# Substitutions in a minibinder against a Pedobacter sugar transporter

The target is a sugar transporter from Pedobacter, or possibly one domain of it.

Target sequence: MKKTALVFVFMFFNYIAFAQLEKPITWSYQATRVNKTEAILYLKAKLDRNWHVYAQNIKSDAMRMRFTFSPSKDFILVGKTEEPQPIKKYDKTVKLDLAYFEKEVVFKQRIKLNKASTIVKTKVEFMVCNDKQCLPSDEIMLSILVK

Starting binder: GEELRSAAEARRYLRREFSREELRRIARRVRRRLREIAPEEAELVDSPEVVEELYAALAPGDMDSAFSSPEEARRLARGWRKIAGLLYSLLKQQ

Co-folded model of the target and the binder:
Amino acid sequence: MKKTALVFVFMFFNYIAFAQLEKPITWSYQATRVNKTEAILYLKAKLDRNWHVYAQNIKSDAMRMRFTFSPSKDFILVGKTEEPQPIKKYDKTVKLDLAYFEKEVVFKQRIKLNKASTIVKTKVEFMVCNDKQCLPSDEIMLSILVK
Amino acid sequence: GEELRSAAEARRYLRREFSREELRRIARRVRRRLREIAPEEAELVDSPEVVEELYAALAPGDMDSAFSSPEEARRLARGWRKIAGLLYSLLKQQ
Repeated sequence: MKKTALVFVFMFFNYIAFAQLEKPITWSYQATRVNKTEAILYLKAKLDRNWHVYAQNIKSDAMRMRFTFSPSKDFILVGKTEEPQPIKKYDKTVKLDLAYFEKEVVFKQRIKLNKASTIVKTKVEFMVCNDKQCLPSDEIMLSILVK
Repeated sequence: GEELRSAAEARRYLRREFSREELRRIARRVRRRLREIAPEEAELVDSPEVVEELYAALAPGDMDSAFSSPEEARRLARGWRKIAGLLYSLLKQQ
């Protein structure tokens, strides 16, 4: 009973601590068919106040955003994942010009469809920081229905 | 400002700016924070040399040039981005 109570309290405490972790970025997505063979994927990140996410085209491979699309016979990627103009700033800590987004940002990926309907999967790797801290780099998998 | 153009330049900069004792303290701080979220990777952050390689991973360059050995690179590959973010955050507050 005593050891069981300690384990339960420990599990409960970890559950509460996990639920209180900051999640300063939320992802959403939409696909828009342009015609019978073409679609545009829209990938949206919303950031909490005072948080930012690093852009794709910065010199730090560890800090930059990456989109990795799962291979499929149902579609072909057309061009790169596009991003709007980021905020640019020299960073004294890493001695690099960095680029990032605040508030919200929409990325676009064009595809050519080989099938009337499909699911496009992409992994998104990203790093978010505020003025006081950076969270560990994270990744998510997005599954985007195109119909 | 001054720009680091490679992993080698990043290592030289870090060695110039920090003593080995300071790097050892940084390693302990990174490891302590990392144990909360990625305990598997935390124990790999055990020396000044690992901190130098992690800092080099923040600079331009491929992952092999950021780590001292292919075996270490493979162990850190799944978690190196997590570690880089924590190191960056700690160094910003120095």

Every structure and outcome here comes from a computer model's predictions, not from laboratory measurement.

## Trial 1: G1I+Y13A

Binder G1, at the N-terminus, grazes target Y90, while Y13 in helix 1 rests against target K95. The pair is predicted to destabilize the complex greatly, so the starting binder remains the parent. The variant cannot be placed reliably. Losing the aromatic ring beside the lysine may matter, but neither substitution is tested alone.

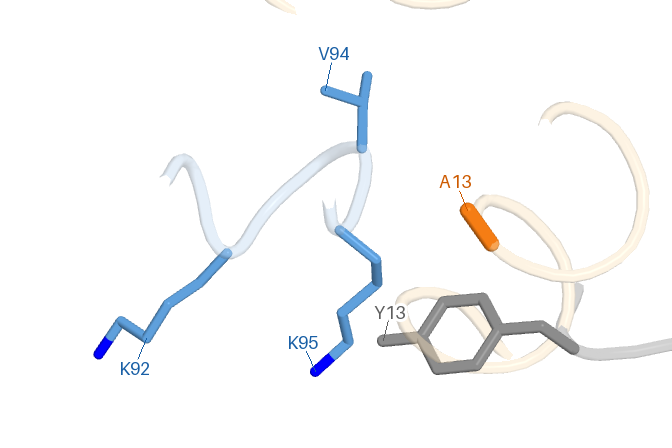
Y13A overlaid on the parent's pose near target K92, V94 and K95, with the old side chain gray, the new one orange and target residues blue. In every panel, a dashed line is a polar contact in that particular model; the description keeps to bonds found in a majority of the models.

## Trial 2: L4F+A59L

Both positions lie in binder loops. L4 packs against target K95 and shares a backbone hydrogen bond with it; A59 only brushes target K59, S60, D61 and L96. By the model, the variant is more likely to bind, and it becomes the parent. F4 keeps the packing, though not the hydrogen bond, and L59 reaches target V94 and L96. Covering these nonpolar side chains plausibly helps, although either substitution could be responsible.

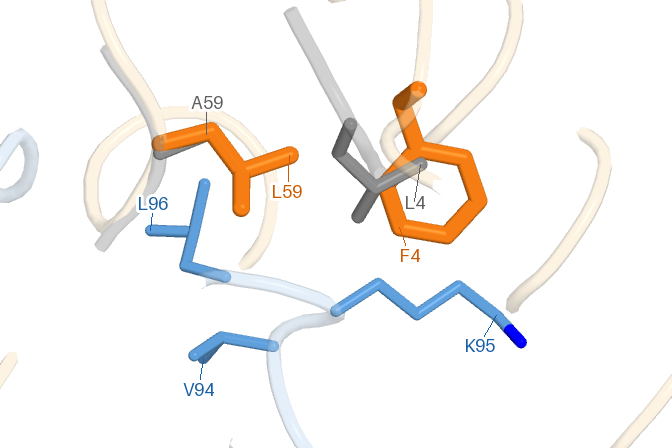
L4F+A59L with target V94, K95 and L96.

## Trial 3: Y88G

Y88, in binder helix 5, hydrogen-bonds to target Y54 and D91 and nestles among M63, T93, V94, M127 and C134. Glycine makes binding far less likely in the model. No dependable pose emerges, probably because both the ring's packing and the hydroxyl's bonding are gone.

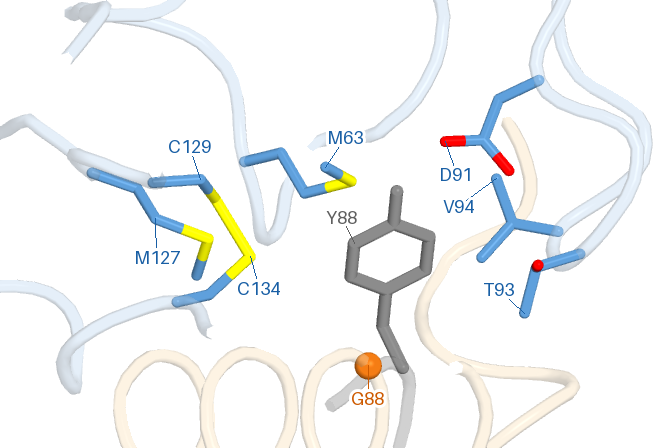
Y88G amid target M63, D91, T93, V94 and C134.

## Trial 4: L58H+L86M

L58 in helix 4 contacts target V94 and bonds through its backbone to target S60; L86 in helix 5 lies against target P136. The prediction is a much less stable complex. M86 retains its contact, and H58 meets target V94 and L96, bonding to the V94 backbone. However, binder L59 loses both those residues, suggesting that the polar histidine displaces useful nonpolar packing. M86 may also contribute.

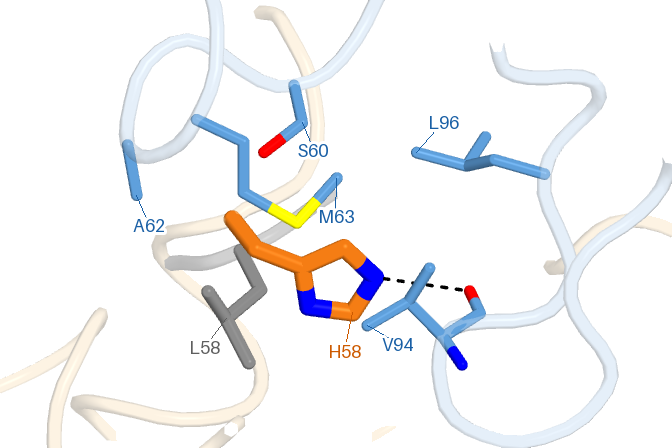
L58H beside target S60, M63, V94 and L96.

## Trial 5: Y88H+K92F

Binder Y88 bonds to target Y54 and D91, while K92, one helical turn along, skims target T93 and nearby residues. Together these substitutions are predicted to destabilize the complex severely. H88 still bonds to target D91 but loses Y54, V94 and M127, and F92 makes little contact. The smaller ring probably underfills the site.

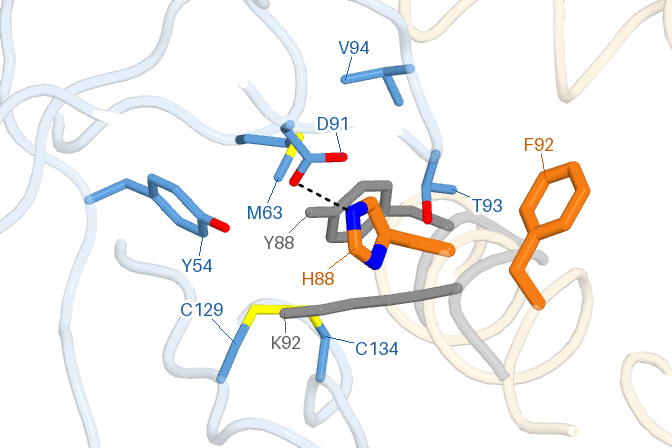
Y88H+K92F with target Y54, M63, D91 and T93.

## Trial 6: M63F+S89T

Binder M63, in a loop, has no consistent target contact. S89 in helix 5 touches target C134 and hydrogen-bonds to its backbone. The pair is predicted to stabilize the complex and is carried forward. T89 preserves the bond, and F63 finds no regular partner. Elsewhere, binder G1 and Y13 gain hydrogen bonds, and binder Y55 switches its bond from the backbone of target T93 to V94. The benefit may therefore be indirect.

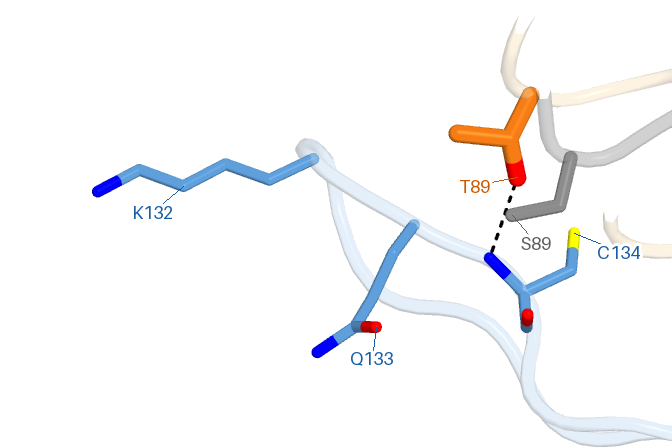
S89T beside target K132, Q133 and C134.

## Trial 7: I26L

I26 in binder helix 2 makes no lasting contact with the target. With leucine, the model finds binding less likely. L26 also lacks a partner, while binder G1, Y13 and Y55 lose their recently acquired bonds. Altered packing within the binder is possible, but the contacts give no clear cause.

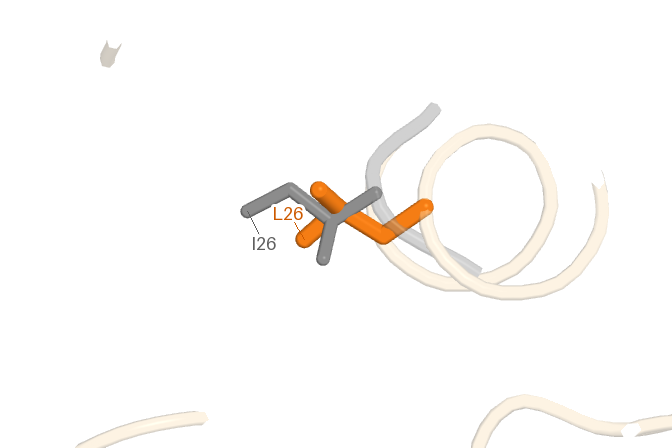
I26L, with no target residue near enough to draw.

## Trial 8: A77R

Binder A77 lies in helix 5 without steadily touching the target. Predicted stability is essentially unchanged, and the parent is kept. R77 gains no partner for its charge. Binder G1 and Y13 again lose their bonds, which suggests that these count for little.

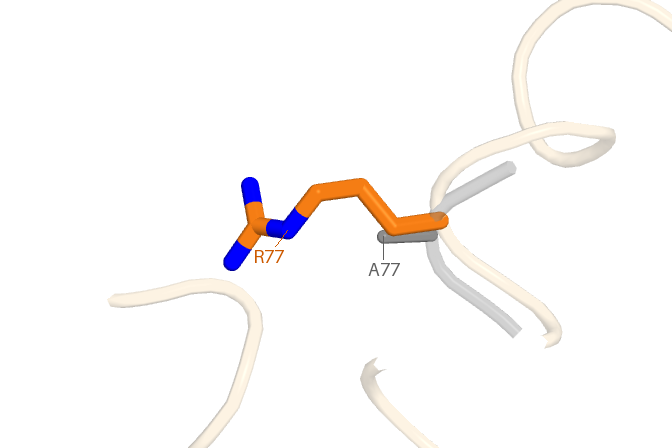
A77R, with no target residue within drawing range.

## Trial 9: L58P+R81K

Binder L58 touches target M63 and bonds to S60. R81 in helix 5 forms salt bridges with target D61 and E125 and hydrogen bonds with D61 and S137. This variant is far less likely to bind, by the model, and its pose is uncertain. Proline may distort helix 4, and lysine offers fewer hydrogen-bonding directions than arginine; either could account for the loss.

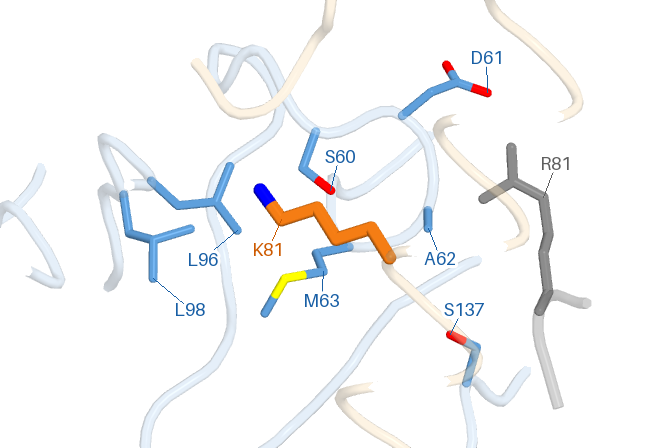
R81K overlaid on the parent's pose, with target D61, A62 and S137.

## Trial 10: E2L+Y88T

E2, in the binder's N-terminal loop, forms a salt bridge with target K95. Y88 bonds to target D91 and packs against M63, V94 and L98. Strong destabilization is predicted, with no trustworthy pose. Leucine cannot form the salt bridge, and threonine is probably too short to place its hydroxyl where tyrosine does.

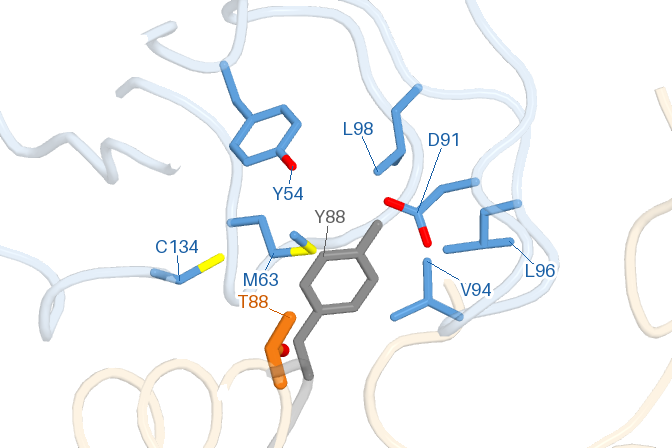
Y88T among target M63, D91, V94 and L98.

## Trial 11: E3G+F4H

Binder E3 pairs with target K59, though it sits near the like-charged D97, and F4 leans on target K95. The model makes this variant much less likely to bind. H4 maintains the packing, but G3 loses the salt bridge, as does neighboring E2. A looser, less charged N-terminus is one plausible cause, and the more polar ring another.

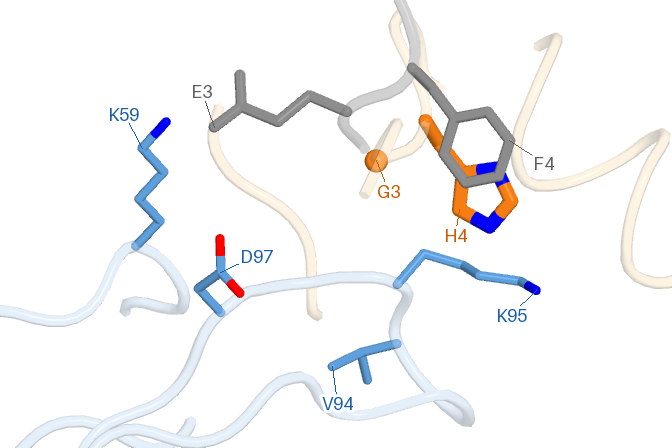
E3G+F4H with target K59, K95 and D97.

## Trial 12: Y55I+Y88N

Y55 in helix 4 packs against target V94 and bonds to its backbone, while Y88 touches the same valine and bonds to target D91. Replacing both is predicted to destabilize the complex greatly. No pose is convincing, perhaps because neither replacement combines a broad ring with a far-reaching hydroxyl.

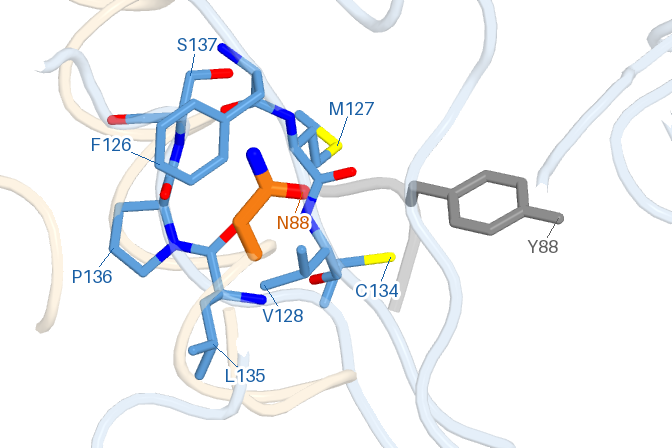
Y88N overlaid on the parent's pose, with target M127, C134 and P136.

## Trial 13: K82Y

K82 in binder helix 5 hydrogen-bonds to the backbone of target S137. Tyrosine is predicted to stabilize the complex, giving a new parent. Y82 merely grazes target P136, so direct contact hardly explains the gain. Adjustments elsewhere may contribute, including new packing of binder E3 against target K59 and L96.

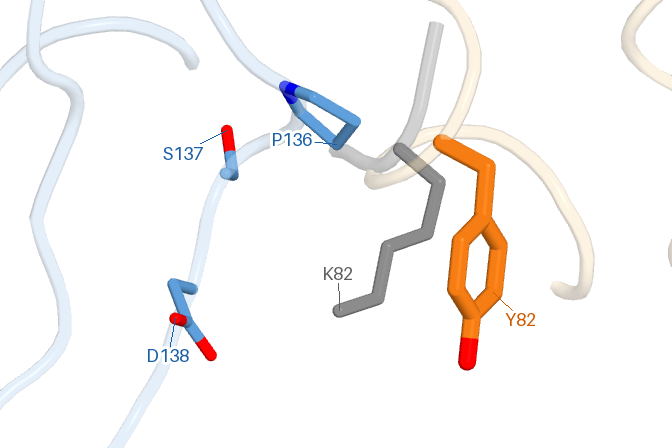
K82Y near target P136, S137 and D138.

## Trial 14: G1V+L91N

Binder G1 lightly touches target Y90 and D97, and L91 in helix 5 brushes target T93. Binding becomes far less likely in the model, which cannot settle on a pose. Such faint contacts do not explain this, although asparagine, a poor helix former, might weaken helix 5.

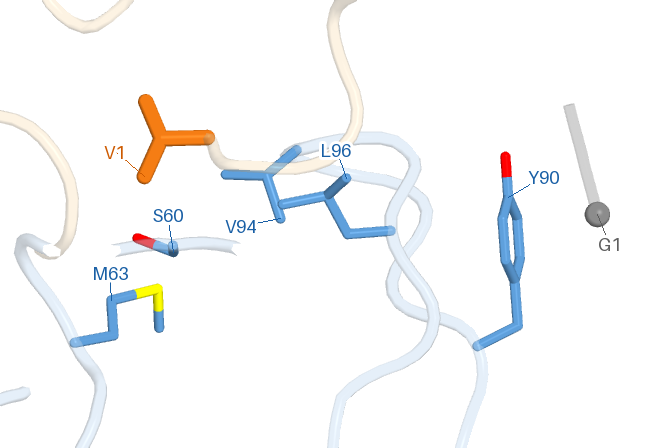
G1V overlaid on the parent's pose, with target Y90, V94 and L96.

## Trial 15: Y82M

Binder Y82 has only a glancing contact with target P136. Methionine is predicted to destabilize the complex sharply. M82 actually packs against that proline, but binder R81 loses its bonds to target S137 and E139, turning toward E125 and the like-charged R66. Position 82 may thus act through its neighbor's placement.

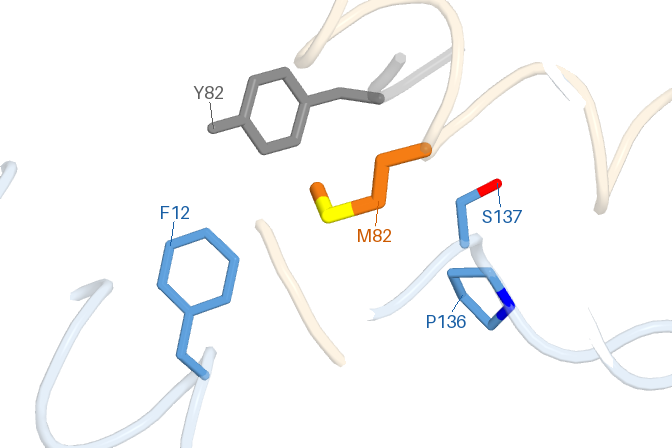
Y82M near target P136 and S137.

## Trial 16: T89Q

Binder T89 rests on target Q133 and bonds to the backbone of C134. By the model, glutamine leaves the binder much less likely to bind. Q89 touches target C134 without that bond, the pose shifts, and binder R81 again loses target S137 and E139. The site seems to suit a short hydroxyl-bearing side chain, as both serine and threonine make the bond.

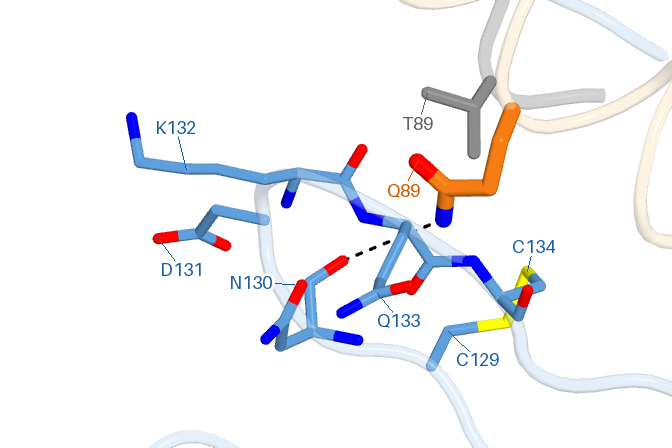
T89Q near target K132, Q133 and C134, with the parent overlaid on the new pose.

## The final design

The best design carries L4F+A59L+M63F+K82Y+S89T. Its interface is confidently modelled, and it is predicted to be far more likely to bind than the starting binder.

Final sequence: GEEFRSAAEARRYLRREFSREELRRIARRVRRRLREIAPEEAELVDSPEVVEELYAALLPGDFDSAFSSPEEARRLARGWRYIAGLLYTLLKQQ

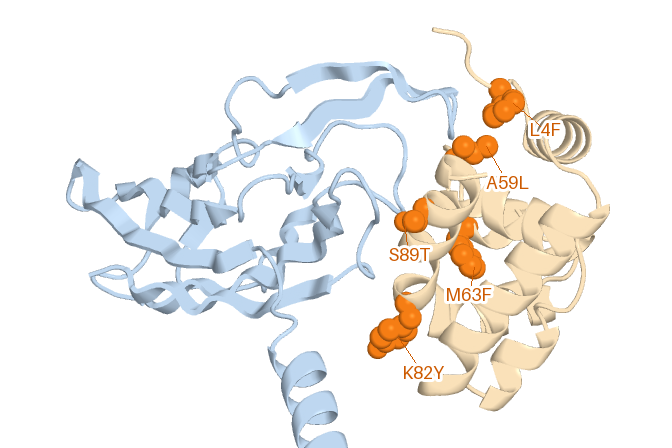
The final complex, with the target pale blue, the binder pale orange and the substituted side chains as orange spheres.

## What the target wants from a binder

The predictions favor tyrosine at binder position 88, bonding to target D91 and packing among M63, T93, V94 and C134. Every variant lacking it fares far worse, although only Y88G isolates the effect. Paired substitutions lend more tentative support to leucines at 58 and 59 against target V94, tyrosine at 55 bonding to the nearby target backbone, an acid at 3 facing target K59, and a nonpolar residue at 4 along target K95.

Along helix 5, the model prefers a small hydroxyl residue at 89 for the backbone of target C134, and tyrosine over lysine or methionine at 82. Arginine is probably worth keeping at 81, where it engages target S137, D138 and E139.

The predictions argue against shrinking binder Y88, lengthening T89 to glutamine and, less certainly, placing histidine or proline at 58. They also counsel care away from the interface, where even the conservative I26L carries a cost.